# Stepwise mutation of a minibinder against an acetyltransferase

Target acetyltransferase (possibly one domain of the protein): MPVYELNGKKPKIHESAFVDEMASIIGDVVLEEKVNVWPSAILRGDIEQIYVGKGSNIQDNVSIHTSPGMPTIIGEHVTIGHNAVVHGAKIGDYTIIGMGAVVLDGAKIGKHVIVGAGALVPPGKEIPDYSLVVGVPGKVVRQLSEGEIEMTKKNAEVYLELAELHLTKRKKIE

Starting binder: MSADEELQELQKTDEGLFMKYIAEGAGANQNTKKQREIAEAYQRLSDAVSAIPEDLDDDEQDRRIDKAYKKFMKEFKRINKR

Predicted complex (target, then binder):
């Protein structure tokens, strides 16, 4: 199991969480109820804490790290899409960080935000709740509609069902 | 109905399909010509927003963002109707 204690700090992983055997969880990391972490994701809590709220999904090849004084705090039912980087930032509930997006130190992203695929949220940037963000550097292009807000919830639910599938129906072939 | 099936139903709307391409970009399903054209339109939106000079005042930046977004939506709706 690629879960590591480092310098006396041990990850605190809720028993209902799914952590793929190919993911790496190192040091001061908290994973709440039904958090699901997918293959090759790396959560390295060797500088400041990484906190992941209940029901959030950390997809394949995601890198999460921190900087001095800059913990990474991920809310509830957040989606961190494939290959994204979240570094020293705060992310509000139900937000989607699109595939390959980069969120840098001190950024504060609200709830029900969509950070578009490949976008870069610069250090210290504050993104209001319900924003759609696109570009490098990321700009708010509009607020989400009611339908889009609903989709942010459904996306997290999809990953909860996928995690359950992997926990109950997956078998390693030797 | 599973959450995946519910999400797929939401994605049949213009709004839901748009959301898919915003979140997935080049990683979105591109099995059809329509899907590939939508992914390319998203990339053009991203490029246009990225090209807006940061030394412009806020009103001018907002105007250019709105223009880029409206152009994208016009393209998206045209492609999605086919």
């Amino acid at each position: 199991m690629p879960v590591y204690e480092l310098n006396g700090k041990k990850p605190k992983i809720h028993e209902s969480a799914f952590v793929d055997e190919m993911a790496s969880i190192i040091g001061d990391v908290v994973l709440e109820e039904k958090v699901n972490v997918w293959p090759s994701a790396i959560l390295r809590g060797d500088i400041e804490q990484i906190y992941v709220g209940k029901g959030s999904n950390i997809q394949d090849n995601v890198s999460i790290h921190t900087s001095p004084g800059m913990p990474t705090i991920i809310g509830e039912h957040v989606t961190i899409g494939h290959n994204a980087v979240v570094h020293g930032a705060k992310i509000g509930d139900y937000t989607i960080i699109g595939m390959g997006a980069v969120v840098l130190d001190g950024a504060k992203i609200g709830k029900h935000v969509i950070v578009g695929a490949g976008a870069l949220v610069p250090p210290g940037k504050e993104i209001p709740d319900y924003s759609l963000v696109v570009g490098v550097p990321g700009k708010v292009v509009r607020q989400l509609s009611e339908g889009e807000i609903e989709m942010t919830k459904k996306n997290a639910e999809v990953y909860l069902e996928l995690a359950e599938l992997h926990l109950t129906k997956r078998k390693k072939i030797e | 109905m599973s959450a995946d099936e519910e999400l797929q139903e939401l994605q049949k709307t213009d709004e839901g399909l748009f959301m898919k391409y915003i979140a997935e970009g080049a990683g979105a399903n591109q099995n059809t010509k329509k899907q590939r054209e939508i992914a390319e339109a998203y990339q053009r939106l991203s490029d246009a927003v990225s090209a807006i000079p940061e030394d412009l005042d806020d009103d001018e930046q907002d105007r250019r963002i709105d223009k880029a977004y409206k152009k994208f939506m016009k393209e998206f709706k045209r492609i999605n109707k086919r």

The target site comprised a helix running through Gly147 to Glu161, strands bearing Leu132, Val134 and Lys139 to Arg142, and loops containing Met99, Ile114, Ala117 and Val136. In the 82-residue starting binder, helix 1 lay against the target helix, helix 2 reached the Met99 and Ala117 loops, and helices 3 and 4 covered the strands. Throughout, residues numbered above 82 belong to the target and all others to the binder.

All complexes were modeled, and all binding outcomes were predicted from them rather than measured. Each step mutated the best design up to that point, termed the parent, and was compared with it.

## Step 1. F18M

The F18M substitution greatly enhanced predicted affinity for the target. Phe18, in helix 2, had rested against target Leu132, whereas Met18 only grazed Arg142 and Glu148. Meanwhile, binder Ile22 gained packing against Leu132, and Tyr42 against Gly116. Replacing a rigid ring with a flexible chain may have let these other residues settle onto the target. Met18 was carried forward.

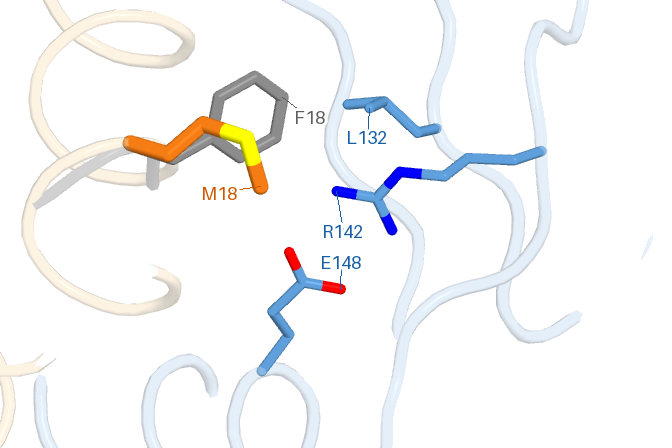
F18M near target Leu132, Arg142 and Glu148, with the old side chain in gray, the new one in orange and target residues in blue. Here and below, any dashes link polar atoms that lie close in one sampled model; only those that persist from model to model count as bonds in the text.

## Step 2. I22S+V49F

Here I22S+V49F sharply lowered predicted binding. In the parent, Ile22 touched target Leu132 and shared a backbone hydrogen bond with Ala117, while Val49 lay against Lys139. The variant could not be placed reliably, so its contacts were unknown. Lost hydrophobic surface at position 22 or crowding at position 49 could have been responsible. The parent was retained.

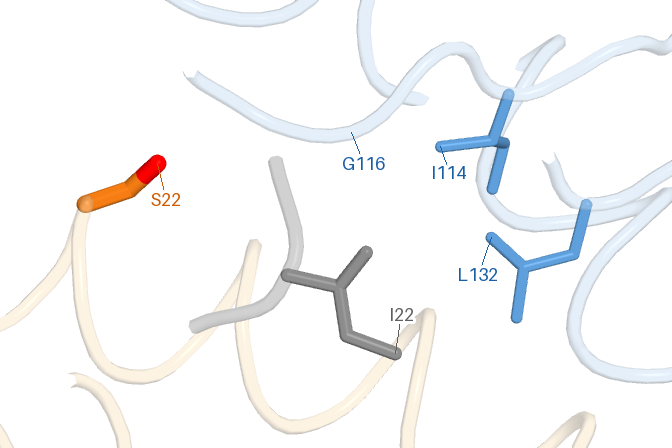
I22S, overlaid on the parent's pose, with target Ile114, Gly116 and Leu132.

## Step 3. G25V

The binder bearing G25V fell far short of the parent in predicted binding and was dropped. Gly25, in a loop, had scarcely reached target Ala117. Val25 packed against it, but the binder lost the Tyr42 contact with Gly116 and the Gln61 hydrogen bond to Lys139. Glycine permits backbone conformations that valine disfavors, so the mutation may have strained the loop and shifted the helices.

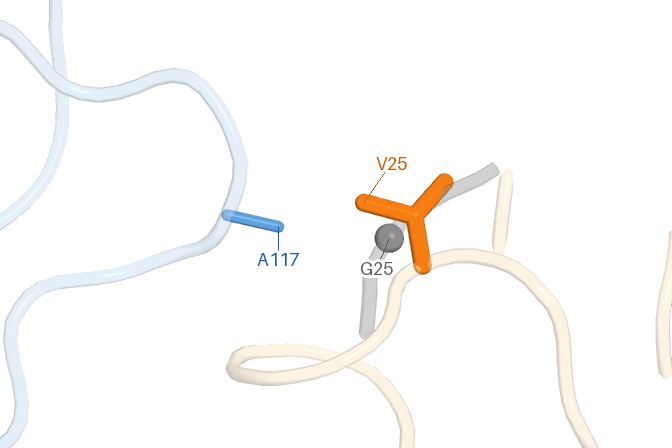
G25V beside target Ala117.

## Step 4. I22Y+V49L

When I22Y+V49L was modeled, the complex was strongly destabilized, and the parent was kept. Tyr22 preserved the contacts of isoleucine and added a hydrogen bond to target Arg142. Leu49 moved from Lys139 to Val134 and Val141, and binder Tyr42 left Gly116. These largely plausible contacts did not explain so large a loss.

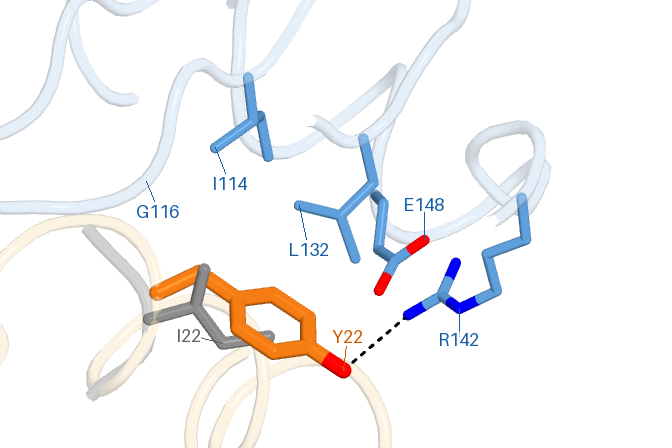
I22Y among target Ile114, Gly116, Leu132, Arg142 and Glu148.

## Step 5. E15D

The E15D substitution was about neutral with respect to predicted affinity and was not adopted. Asp15, in helix 2, still hydrogen-bonded to target Ser145. It no longer packed against Glu148, although it lay near that residue's like charge. The position apparently tolerated a shorter acidic side chain.

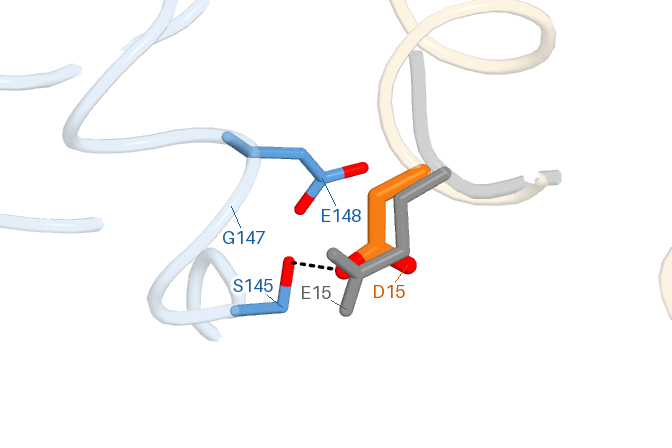
E15D with target Ser145, Gly147 and Glu148.

## Step 6. I22V+L45S

Here I22V+L45S lowered computed binding by a wide margin, leaving the parent in place. Val22 kept the backbone hydrogen bond to target Ala117 but no longer reached Leu132. Ser45, in helix 3, only brushed Val134, against which leucine had packed. Both mutations withdrew nonpolar surface from the strands, a likely cost that could not be apportioned between them.

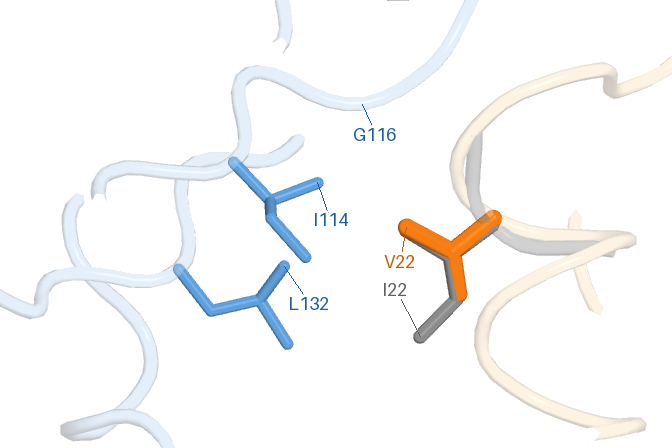
I22V with target Ile114, Gly116 and Leu132.

## Step 7. S50V

The binder bearing S50V was predicted to underperform the parent severely and was set aside. Ser50, in helix 3, had both touched target Val136 and hydrogen-bonded to its backbone. Val50 contacted Gly135 and Val136 but had no hydroxyl to offer, and the binder's Ala3 and Tyr42 also lost packing. Nonpolar contact with this loop seemed a poor substitute for satisfying its polar backbone.

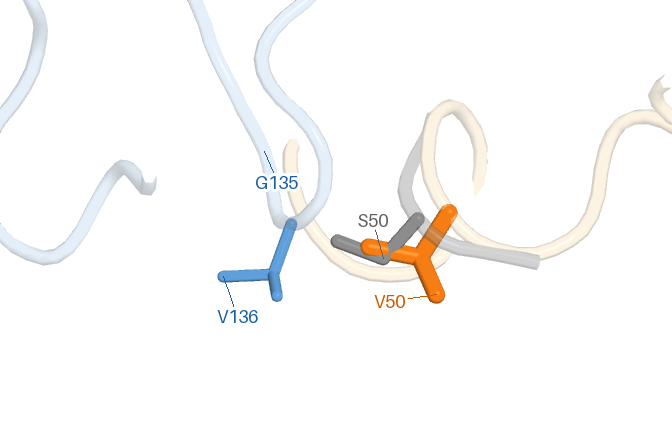
S50V beside target Gly135 and Val136.

## Step 8. L10Y+L45F

When L10Y+L45F was modeled, the complex was stabilized. Leu10, in helix 1, had contacted target Met151 and Lys154, whereas Tyr10 lay against Gly147 and Met151 and hydrogen-bonded to the Glu148 backbone. Phe45 kept the Val134 contact and extended to Val141, and binder Glu54 gained a salt bridge to Lys139. The larger rings plausibly covered the helix and strands more fully, although neither was tested alone. Both were carried forward.

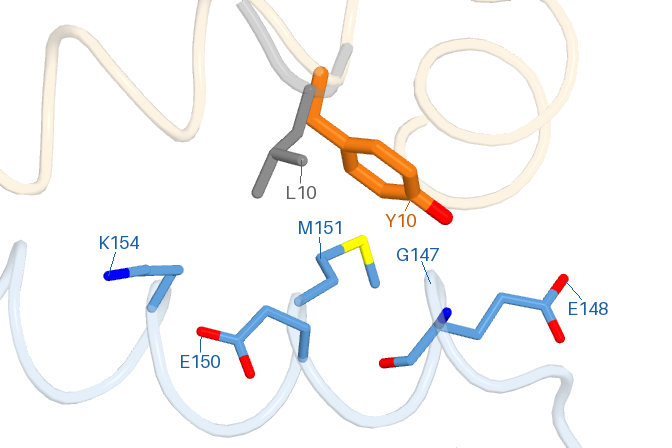
L10Y with target Gly147, Glu148, Met151 and Lys154.

## Step 9. D4E

The D4E substitution left predicted affinity essentially unchanged and was not retained. Both Asp4 and Glu4, in helix 1, hydrogen-bonded to target Glu161 through the binder backbone, an interaction that should depend little on side-chain length.

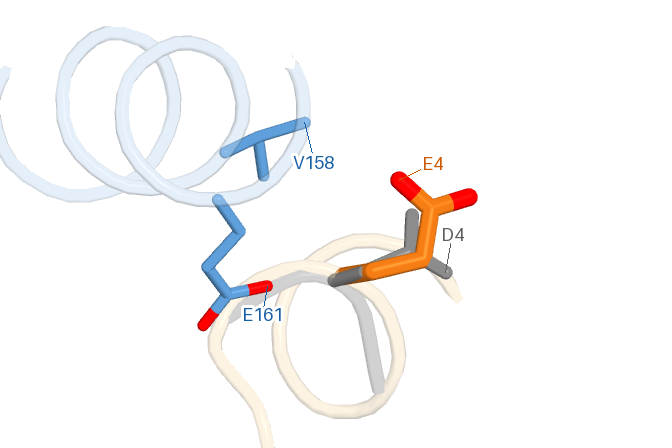
D4E near target Val158 and Glu161.

## Step 10. A23I+S50Y

Here A23I+S50Y greatly lowered predicted binding, and the pair was discarded. Ile23, in helix 2, kept alanine's backbone hydrogen bond with target Met99 and added contacts with Ile96, Ile114 and Met151. Tyr50 touched Val136 but lost the hydrogen bond to its backbone, perhaps because its hydroxyl lay too far out. The resemblance to step 7 cast suspicion on position 50, though this pair alone could not settle the matter.

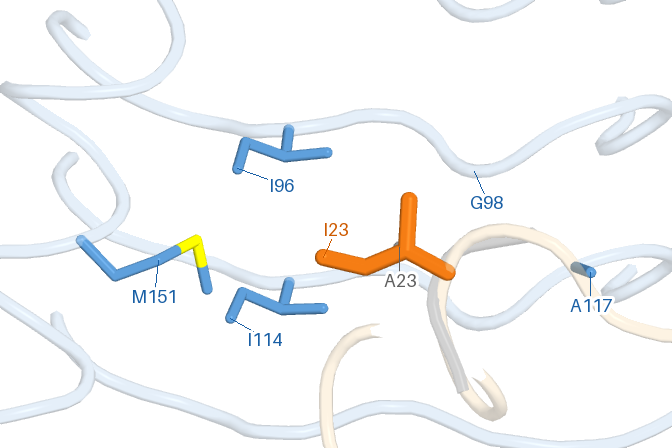
A23I among target Ile96, Gly98, Ile114, Ala117 and Met151.

## Step 11. F45Y+S50A

The binder bearing F45Y+S50A trailed the parent badly in computed binding and was not kept. Tyr45 retained target Val134 but lost Val141, and Ala50 touched Val136 without hydrogen-bonding to it. Binder Tyr42 also stopped packing against Ala117 and Val134. Adding a hydroxyl at a nonpolar patch and removing one from a backbone partner could each have contributed.

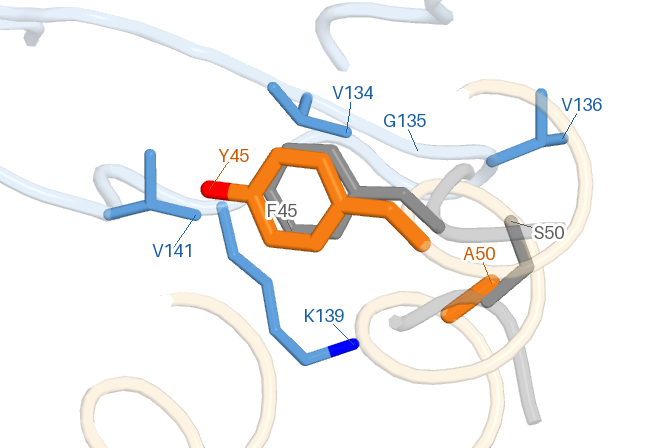
F45Y+S50A with target Val134, Gly135, Val136, Lys139 and Val141.

## Step 12. A23I

When A23I was modeled alone, the complex was stabilized. Ala23 had contributed only its backbone hydrogen bond with target Met99. Ile23 preserved this and reached Ile96, Ile114 and Met151, apparently filling a hydrophobic pocket well enough to outweigh the loss of the Tyr10 hydrogen bond to Glu148. The result implicated S50Y in the decline at step 10. Ile23 was carried forward.

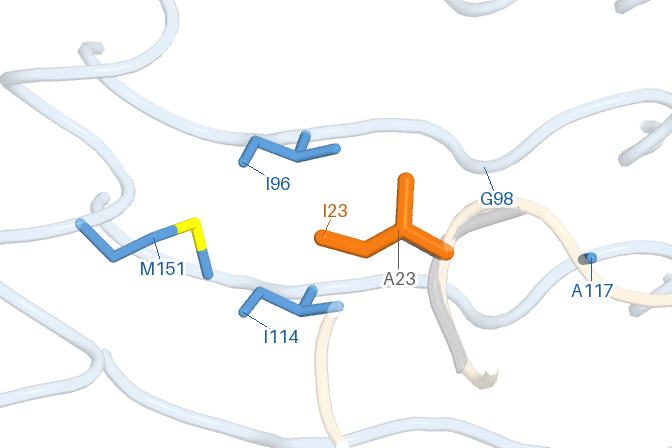
A23I with target Ile96, Ile114 and Met151.

## Step 13. S2N

The S2N substitution had no appreciable effect on predicted affinity, and the parent stood. Ser2, in the N-terminal loop, had made marginal contact with target Glu161, and Asn2 packed against it. Added contact at a probably mobile chain end seemed to count for little.

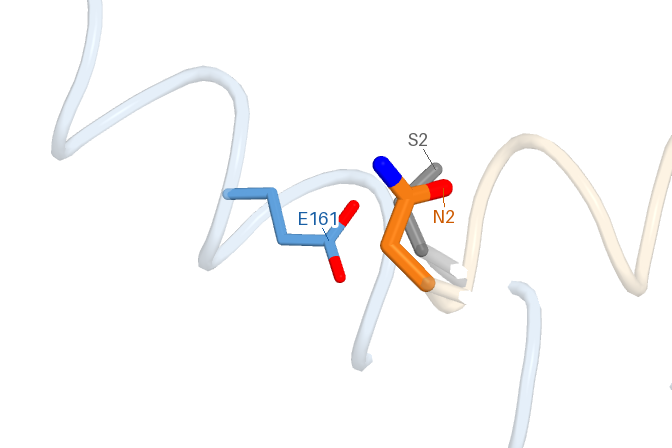
S2N beside target Glu161.

## Step 14. E24Q

Here E24Q kept predicted binding steady and was not adopted. Glu24 and Gln24, at the end of helix 2, both leaned on target Met99. The two side chains are similar in shape, and the charge appeared unimportant beside this uncharged partner.

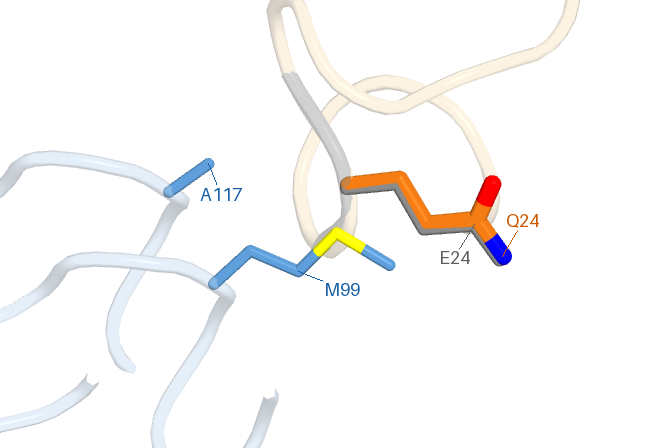
E24Q near target Met99 and Ala117.

## Step 15. M19A

The binder bearing M19A was predicted to perform like the parent, which was retained. Met19, in helix 2, had packed against target Ile114, Glu148 and Met151, whereas Ala19 only skimmed the last two. The Tyr10 hydrogen bond to Glu148 returned and binder Glu15 no longer sat close to that residue's charge, but the Glu54 salt bridge was lost. These changes may have offset one another, or the methionine may have mattered less than its contacts suggested.

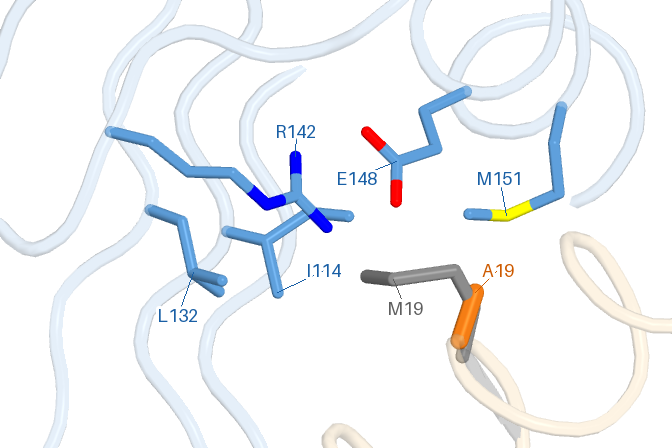
M19A among target Ile114, Leu132, Arg142, Glu148 and Met151.

## Step 16. E15L

When E15L was modeled, the complex was destabilized, and Glu15 was kept. Leu15 still packed against target Glu148 and removed the pairing of like charges, but it could not hydrogen-bond to Ser145. A nonpolar side chain probably suited this polar edge of the site poorly.

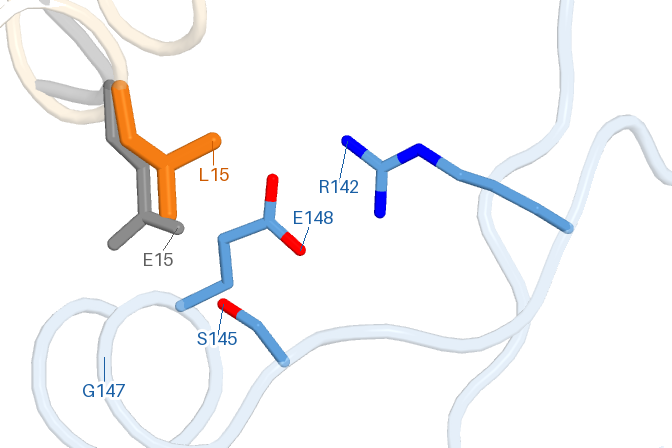
E15L with target Arg142, Ser145, Gly147 and Glu148.

## Step 17. D14E+E15D

The D14E+E15D substitutions were together about neutral for predicted affinity and were not retained. Position 14 made no persistent target contact in either form. Asp15 stayed against Glu148 but lacked the Ser145 hydrogen bond, and binder Met19 lost contact with Met151. That hydrogen bond thus seemed dispensable, suggesting that the leucine penalty reflected a broader loss of polarity or charge.

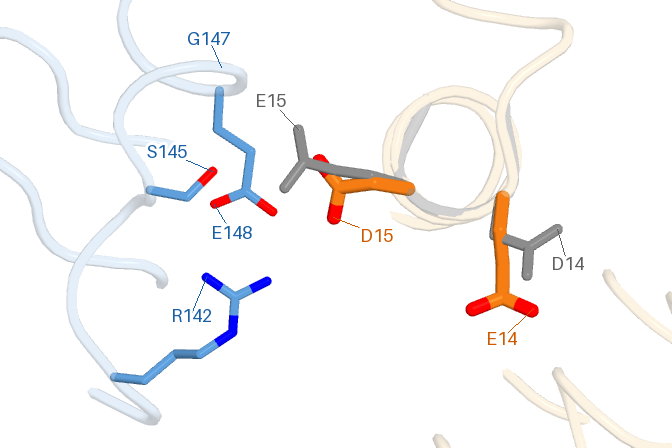
D14E+E15D with target Arg142, Ser145, Gly147 and Glu148.

## Step 18. E24L

Here E24L left computed binding about level, and the parent was kept. Whereas Glu24 had packed against target Met99, Leu24 made only glancing contact with Met99 and Ala117. Together with E24Q, this suggested that the side chain contributed little.

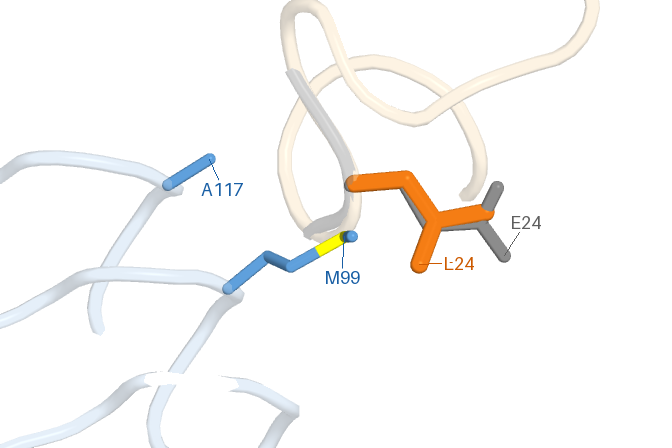
E24L near target Met99 and Ala117.

## The best design and the preferences of the target

The best design, obtained at step 12, carried F18M+L10Y+L45F+A23I. Its predicted binding was far better than that of the starting binder, and its interface was modeled with confidence.

Final binder: MSADEELQEYQKTDEGLMMKYIIEGAGANQNTKKQREIAEAYQRFSDAVSAIPEDLDDDEQDRRIDKAYKKFMKEFKRINKR

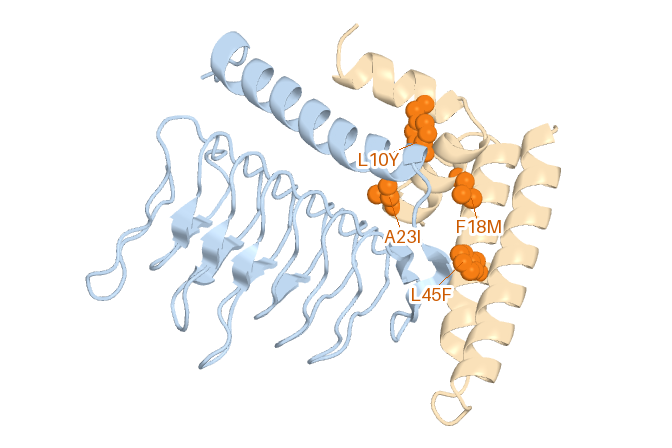
The whole final complex, with the target in pale blue, the binder in pale orange and side chains that differ from the start as orange spheres.

The predictions favored hydrophobic side chains fitted to each part of the site. Isoleucine at binder position 23 suited the pocket of target Ile96, Ile114 and Met151, and methionine was preferred to phenylalanine at position 18. Tyr10 on the target helix and Phe45 across Val134 and Val141 were favored as a pair. Ile22, against Leu132, appeared best left alone, although it was only ever replaced alongside a mutation at position 45 or 49.

Among the other positions, the predictions favored serine at 50 to bond with the Val136 backbone, an acidic residue at 15, and glycine in the loop at 25. Binder Tyr42, Glu54, Gln61, Ile65 and Tyr69 supplied further contacts but were never varied, while positions 2, 4, 14, 19 and 24 tolerated the mutations tried. The predictions argued against replacing Ser50 or placing valine at 25 or leucine at 15, and, less certainly, against resizing residues 22 and 49 or putting a hydroxyl-bearing side chain at 45.